Target, the bacterial NADH-quinone oxidoreductase subunit NuoE: MCQNCNLDENQKKLQEVFDKYKDTQGALIPVLHEAQEIYGYLPLSVQEAVADALEIPLSEVYGVVTFYTHFSLYPKGKYKIQICLGTACYVKGANNILEELKKQLGIDVGQSTKDGKFSLDACRCVGACGIAPVMMINDDVYGSLAVSDVADILKKY

Starting design, a 76-residue minibinder: SFYRRYVREGFREMYEYLKKGEYEEAYEIAREVYEVVKKAGSNYRIYLHHLYYVAYMIKKGKVDVKDFERILEVLR

Computed backbone of the complex, before any changes:
Amino acid sequence: MCQNCNLDENQKKLQEVFDKYKDTQGALIPVLHEAQEIYGYLPLSVQEAVADALEIPLSEVYGVVTFYTHFSLYPKGKYKIQICLGTACYVKGANNILEELKKQLGIDVGQSTKDGKFSLDACRCVGACGIAPVMMINDDVYGSLAVSDVADILKKY
Amino acid sequence: SFYRRYVREGFREMYEYLKKGEYEEAYEIAREVYEVVKKAGSNYRIYLHHLYYVAYMIKKGKVDVKDFERILEVLR
Repeated sequence: MCQNCNLDENQKKLQEVFDKYKDTQGALIPVLHEAQEIYGYLPLSVQEAVADALEIPLSEVYGVVTFYTHFSLYPKGKYKIQICLGTACYVKGANNILEELKKQLGIDVGQSTKDGKFSLDACRCVGACGIAPVMMINDDVYGSLAVSDVADILKKY
Repeated sequence: SFYRRYVREGFREMYEYLKKGEYEEAYEIAREVYEVVKKAGSNYRIYLHHLYYVAYMIKKGKVDVKDFERILEVLR
């Protein structure tokens, strides 16, 4: 059985990321970001590959992955929903938006749908309070939300 | 120490620009702080990780206030 003939697309993409940043100062952050885009999250095996490629201790990689909210140790949905629960959003009814999201998706905060399509997180946003209530789906921003908007927005994905 | 205070003041200044939506100005402060800290040597690698992270997220338009607040707390 020839295991060396099996070219995994994710492993190929990850090697391309290593090659792209090999001579870059501060490569760890962009490498971890692109690795997470490839795999959806940063399991220990991916962190080991990053540590080996960048020649830094695994403990340093793990510290970075666990310090910043952008990086995830656990699988995320294809579309990451982040509902803002900052003070301004909360006052304007962000909790009602969150409850409708839970209802439509059948999940709680911190969970993903069983088909892997959506994950649901709550966060605080900087600079977005003027359009509260606000949520993001990956890079798409939806402001001035009403509960009735939620189903229509989710249909776009 | 000088570097810790310098970095903390830099992050506070970045935060003020970010509150005004002035991302390019915040990014330029991150670059300035980075150049100073880079010369300080390996003992300051954690500061470099914070600077790399915020500079990268500023360019992505994805700055999360929780990360920023955690960084400022660690630098206190």

The site includes a target helix bearing Ile29, Pro30 and His33, another bearing Glu60, Val64 and Phe67, and loops containing Gln25 and Tyr68 through Phe71. The binder meets it mainly with helices 3 and 4. All structures and binding outcomes here are computed, and none has been measured.

Each variant is made from and compared with the template, the best design so far. Residues belong to the binder unless identified as the target's.

## Variant 1

Problem: Ile71, in helix 4, packs against target Phe67 and Tyr68. What does valine in its place do?

Solution: Predicted affinity falls, and the variant has no reliable bound pose. Valine is a carbon smaller and probably fills the space beside these rings less well.

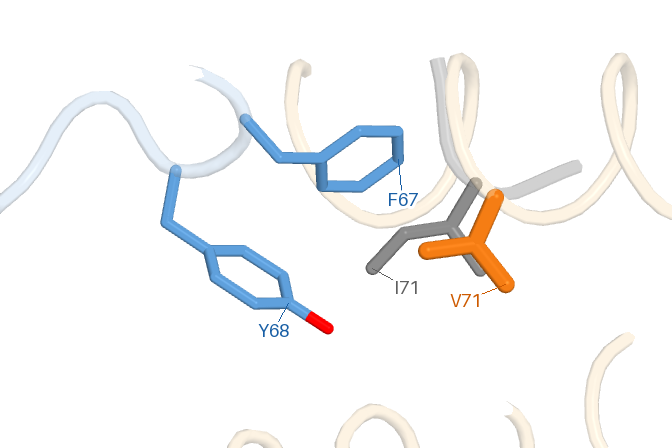
Valine in place of Ile71 near target Phe67 and Tyr68, with the old side chain gray, the new one orange and target residues blue. Throughout, dashed lines are the polar contacts of just the one model drawn; the text follows the consensus of the predictions, so the two can differ.

## Variant 2

Problem: Tyr53, in helix 3, rests against target Ile29, Tyr68, His70 and Phe71. How does leucine fare here?

Solution: The edit is predicted to be strongly deleterious. The complex cannot be modelled with confidence. Leucine is hydrophobic, but likely lacks the reach and flat face that suit this largely aromatic pocket.

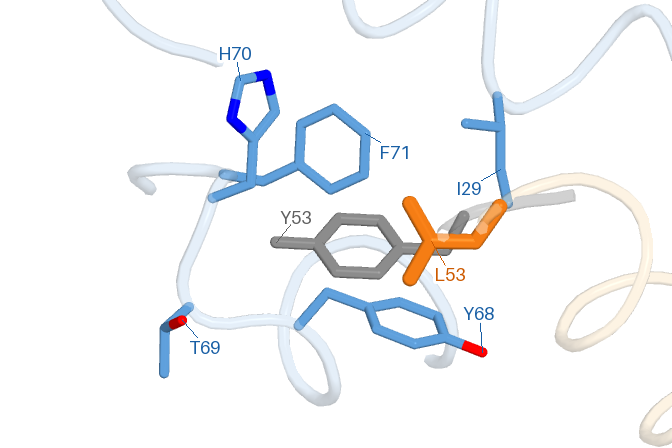
Leucine in place of Tyr53, with target Ile29, Tyr68, His70 and Phe71.

## Variant 3

Problem: What about arginine in place of Tyr53, against the same target residues?

Solution: A much weaker binder is expected, and its placement is uncertain. Arginine has length, but probably brings a charge that is costly to bury, without replacing the ring's packing.

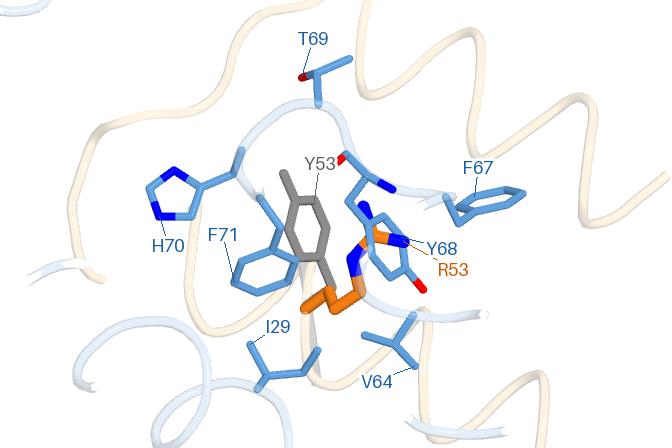
Arginine in place of Tyr53, overlaid on the template's pose near target Ile29, Tyr68, His70 and Phe71.

## Variant 4

Problem: Arg70, in helix 4, packs on target Phe67 and hydrogen-bonds to its backbone. What follows from glutamine in its place?

Solution: Predicted affinity falls sharply, with no dependable pose. Glutamine can donate hydrogen bonds, but may be too short to lie along the ring and reach the backbone as well.

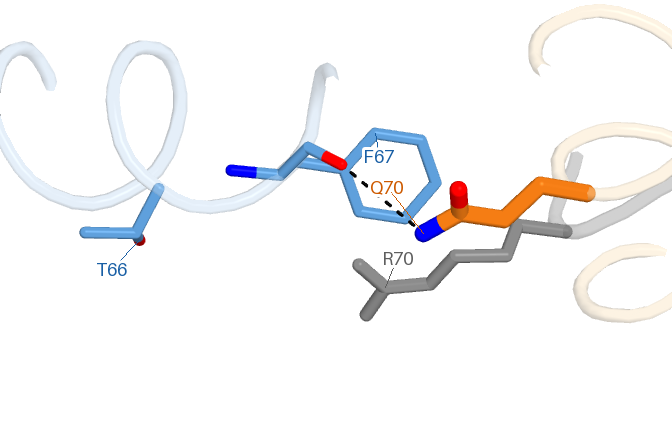
Glutamine in place of Arg70, beside target Thr66 and Phe67.

## Variant 5

Problem: Asp67, in helix 4, packs on target Tyr68 and Thr69 and hydrogen-bonds to the threonine's side chain and backbone. How does asparagine compare?

Solution: It is predicted to be damaging, and the binding mode is unresolved. Asparagine keeps the size but loses the charge and trades an acceptor oxygen for a donor group, which probably suits target Thr69 less well.

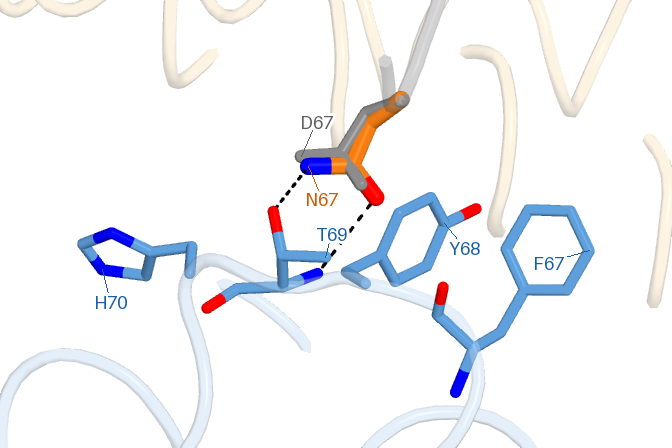
Asparagine in place of Asp67, with target Phe67 through His70.

## Variant 6

Problem: Arg70 holds target Phe67, and Ile71 touches both that ring and target Tyr68. What happens with alanine in place of Arg70 and leucine in place of Ile71?

Solution: The pair is predicted to be highly deleterious. No trustworthy pose emerges. Alanine cannot make arginine's hydrogen bond and leucine branches differently from isoleucine, so either edit could contribute.

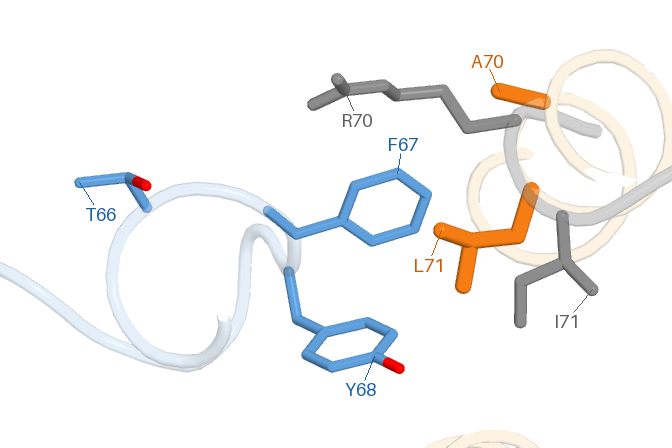
Alanine in place of Arg70 and leucine in place of Ile71, overlaid on the template's pose near target Phe67 and Tyr68.

## Variant 7

Problem: Lys62, in the loop after helix 3, has no lasting contact with the target. What does glutamate do in its place?

Solution: Predicted affinity rises sharply, and this variant becomes the template. Glu62 hydrogen-bonds to target His33, and Met57 now packs on that histidine too, although Asp64 loses its hydrogen bond to target Thr69. The carboxylate likely gives the histidine a good acceptor, securing this edge of the interface.

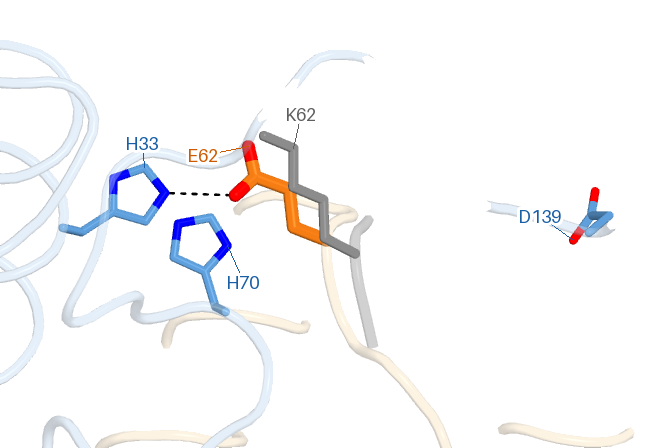
Glutamate in place of Lys62, with target His33, His70 and Asp139.

## Variant 8

Problem: Tyr53 fills its pocket and, in this template, also hydrogen-bonds to the backbone of target His70, while Glu62 bonds to target His33. What results from glutamate in place of Tyr53 with phenylalanine in place of Glu62?

Solution: The variant is expected to be a far weaker binder, and it cannot be placed reliably. A charge in the pocket and the loss of an acceptor for target His33 are both plausible causes.

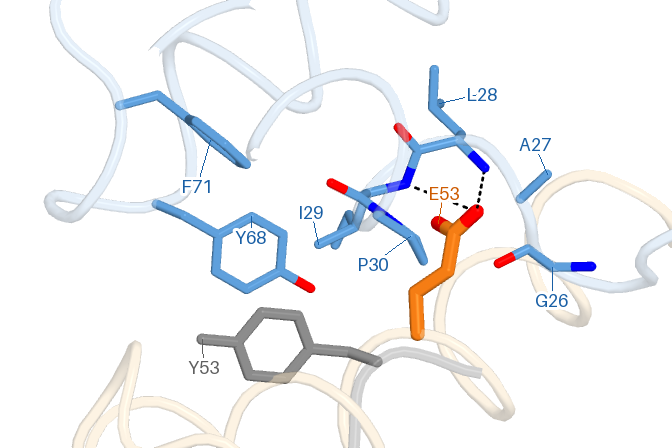
Glutamate in place of Tyr53, with target Ile29, Pro30, Tyr68 and Phe71.

## Variant 9

Problem: His49, in helix 3, hydrogen-bonds to target Glu60 and packs on target Val64, while Glu62 pairs with target His33. What if aspartate replaces both?

Solution: Predicted affinity falls steeply. Asp49 merely grazes target Tyr68. Asp62 keeps the bond to target His33 and packs on target His70, but lies near the negative target Glu37. Among other shifts, His50 loses its backbone hydrogen bond with target Tyr68. Both aspartates may be at odds with acidic neighbors, and their effects cannot be separated.

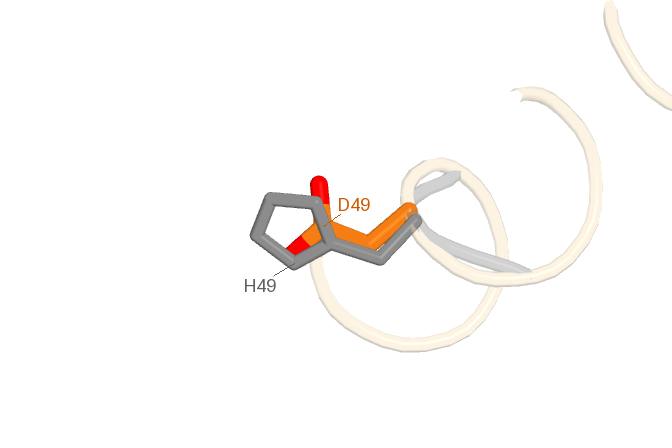
Aspartate in place of His49, with the old binder overlaid on the new pose and no target residue near enough to draw.

## Variant 10

Problem: Asp67 bonds to target Thr69, and Ile71 packs on target Phe67 and Tyr68. How does glutamate in place of Asp67 fare together with valine in place of Ile71?

Solution: The combination is predicted to be severely damaging, leaving the pose in doubt. Valine alone lowered predicted affinity in the starting design, and the longer acid may add a poor fit nearby.

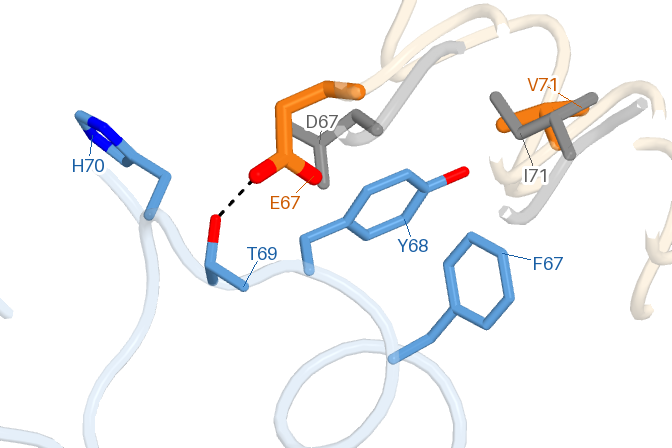
Glutamate in place of Asp67 and valine in place of Ile71, with target Phe67 through His70.

## Variant 11

Problem: Ala30, in helix 2, makes no regular contact with the target. What is the effect of valine here?

Solution: A weaker binder is expected. Val30 also stays clear of the target, but Tyr53 loses its packing on target Phe71 and Met57 on target His33, while Arg45 gains packing on target Glu60. The added bulk may nudge the binder's helices out of position.

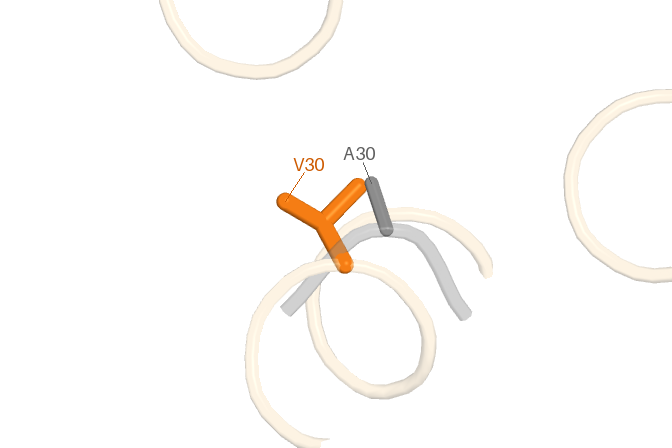
Valine in place of Ala30, with no target residue near enough to draw.

## Variant 12

Problem: Ile46, in helix 3, has no persistent target contact. What does lysine in its place do?

Solution: The edit is predicted to be beneficial and joins the template. Lys46 has no persistent contact either, so contacts do not explain the gain. Longer-range attraction to acidic target residues such as Glu60 is one possibility.

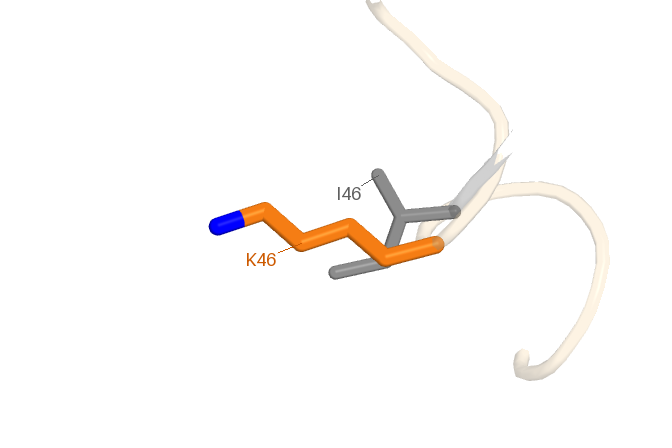
Lysine in place of Ile46, with no target residue near enough to draw.

## Variant 13

Problem: Asp67 and Arg70 hydrogen-bond to the target backbone at Thr69 and Phe67, respectively. What happens with glutamate in place of each?

Solution: Predicted affinity drops greatly, and no convincing complex forms in the model. Glutamate cannot donate arginine's hydrogen bond, and acids a helical turn apart may repel each other, though neither edit is isolated here.

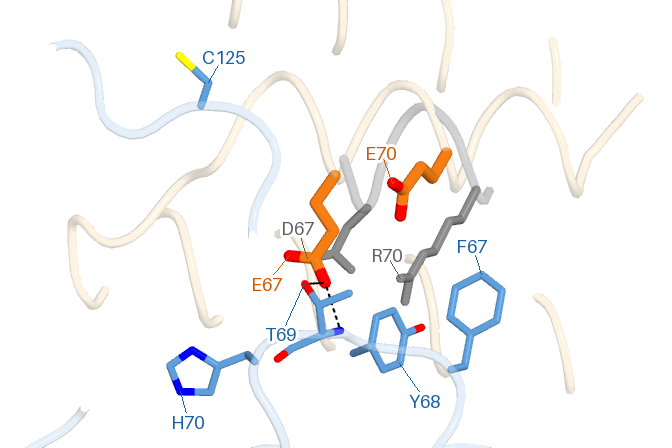
Glutamate in place of both Asp67 and Arg70, with target Phe67 through His70.

## Variant 14

Problem: What does glutamate in place of Asp67, against target Tyr68 and Thr69, do on its own?

Solution: It is predicted to be strongly deleterious. Yet Glu67 keeps the same packing and hydrogen bonds, so the contacts leave the loss unexplained. The extra methylene may impose strain. This edit could by itself account for the predicted losses in variants 10 and 13.

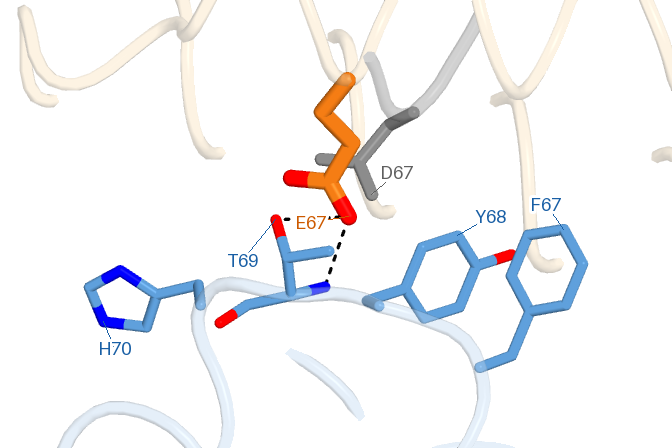
Glutamate in place of Asp67, with target Phe67 through His70.

## Variant 15

Problem: Tyr52, in the middle of helix 3, packs on target Gln25 and Gly26. How does proline fare in its place?

Solution: The variant is expected to bind far more weakly, and its pose is indeterminate. Proline removes the aromatic ring and lacks a backbone NH, so it probably distorts the main binding helix.

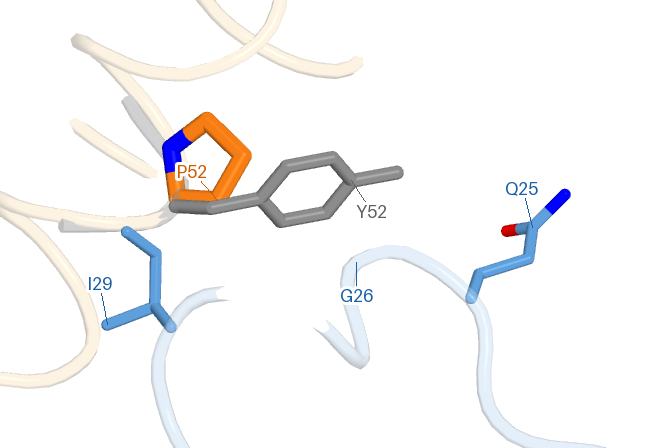
Proline in place of Tyr52, overlaid on the template's pose near target Gln25, Gly26 and Ile29.

## Variant 16

Problem: Tyr53 packs among target Ile29, Tyr68, His70 and Phe71 and bonds to the histidine's backbone. What does methionine do here?

Solution: Predicted affinity plunges, with no well-defined pose. Like leucine and arginine, methionine lacks both the ring and the hydroxyl, suggesting that the pocket needs tyrosine's shape and perhaps its hydrogen bond.

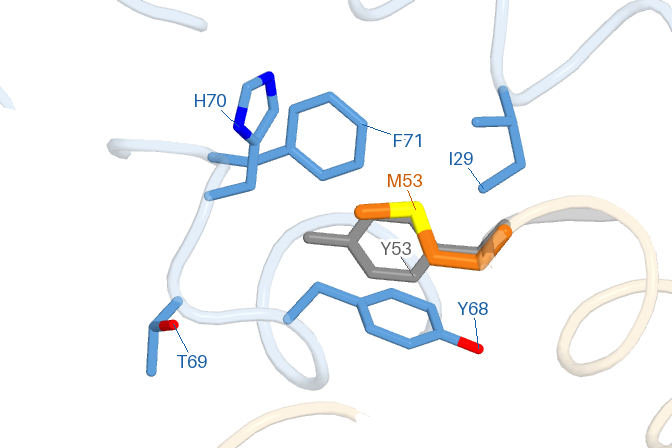
Methionine in place of Tyr53, with target Ile29, Tyr68, His70 and Phe71.

## Variant 17

Problem: In helix 4, Phe68 has no sustained target contact and Val74 packs on target Phe67. What follows from isoleucine in place of Phe68 with glutamate in place of Val74?

Solution: The pair is predicted to be advantageous, and both edits enter the template. Ile68 stays off the target, and Glu74 still packs on target Phe67. His49 gains packing on target Leu28 and loses it on target Glu60, Tyr52 shifts from target Gln25 toward Ile29 and Pro30, and Tyr34 loses its bond to target Gln25. Helix 3 may sit better on the hydrophobic surface, but neither edit can be credited alone.

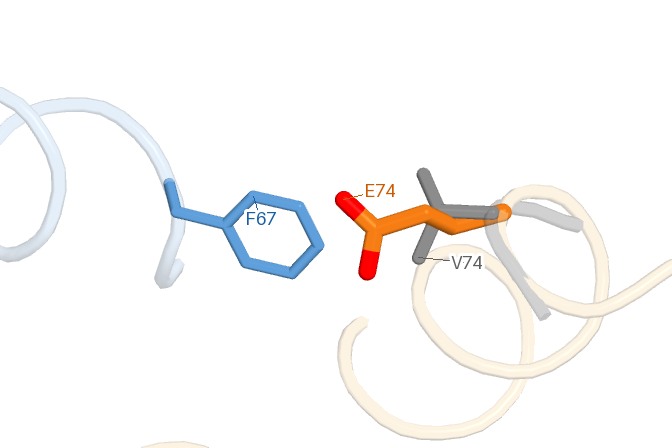
Glutamate in place of Val74 beside target Phe67, with the old binder overlaid on the new pose.

## Variant 18

Problem: Lys60, in helix 3, packs on target His33, and Arg70 packs and hydrogen-bonds at target Phe67. What about threonine in place of Lys60 with valine in place of Arg70?

Solution: Predicted affinity falls. Thr60 loses touch with the target, while Val70 keeps the packing without the hydrogen bond. Asp67 also comes off target Tyr68, and Glu62 lies close to the like-charged target Glu37. Both shorter side chains may contribute.

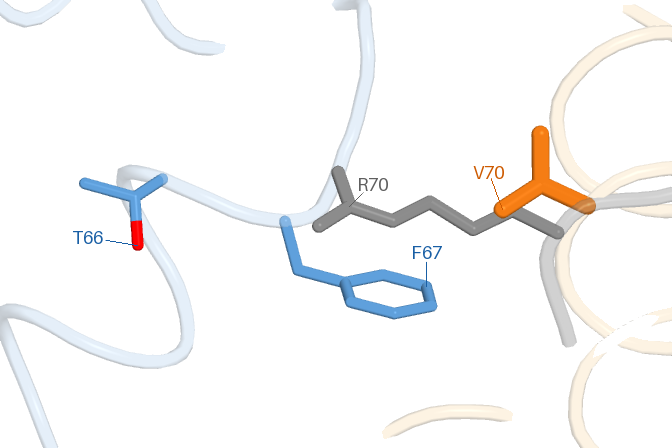
Valine in place of Arg70, beside target Thr66 and Phe67.

## Variant 19

Problem: Asn43, in the loop before helix 3, has no consistent target contact. What does lysine in its place do?

Solution: The edit is predicted to be neutral and is not carried forward. Lys43 does not engage the target either, and probably just faces solvent.

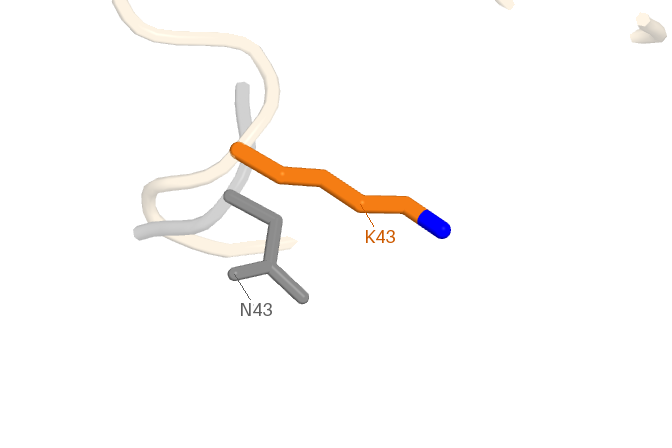
Lysine in place of Asn43, with no target residue near enough to draw.

## The final design

The best design is variant 17, which carries Lys46, Glu62, Ile68 and Glu74. Its interface is confidently modelled, and it is expected to be a much stronger binder than the starting design.

Final sequence: SFYRRYVREGFREMYEYLKKGEYEEAYEIAREVYEVVKKAGSNYRKYLHHLYYVAYMIKKGEVDVKDIERILEELR

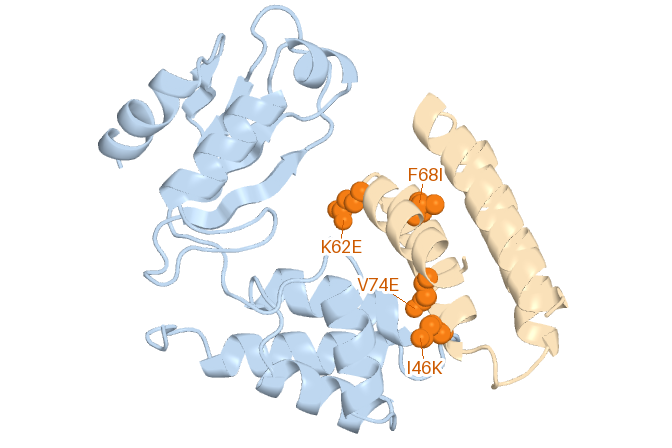
The final complex, with the target pale blue, the binder pale orange and side chains that differ from the start as orange spheres.

## What this target wants

The predictions favor an aromatic face on helix 3. Tyr53 fills the pocket of target Ile29, Tyr68, His70 and Phe71, and no replacement tried was tolerated. Tyr52 and Tyr56 cover target Ile29 and Pro30, and His50 engages target Tyr68.

Around that core, they favor closely fitted polar groups: a short carboxylate at position 67 for target Thr69, arginine at 70 for the backbone of target Phe67, and glutamate at 62 for target His33. Arg45 and His49 complement target Glu60, and Lys38 bonds to target Gln25. Isoleucine is preferred to valine at 71, against target Phe67. Lys46 and the pairing of Ile68 with Glu74 are also favored, for less certain reasons.

The predictions argue against proline within helix 3, added bulk at position 30 and, more tentatively, aspartates close to the target's acidic residues. Even a conservative edit, such as asparagine or glutamate in place of Asp67, lowers predicted affinity.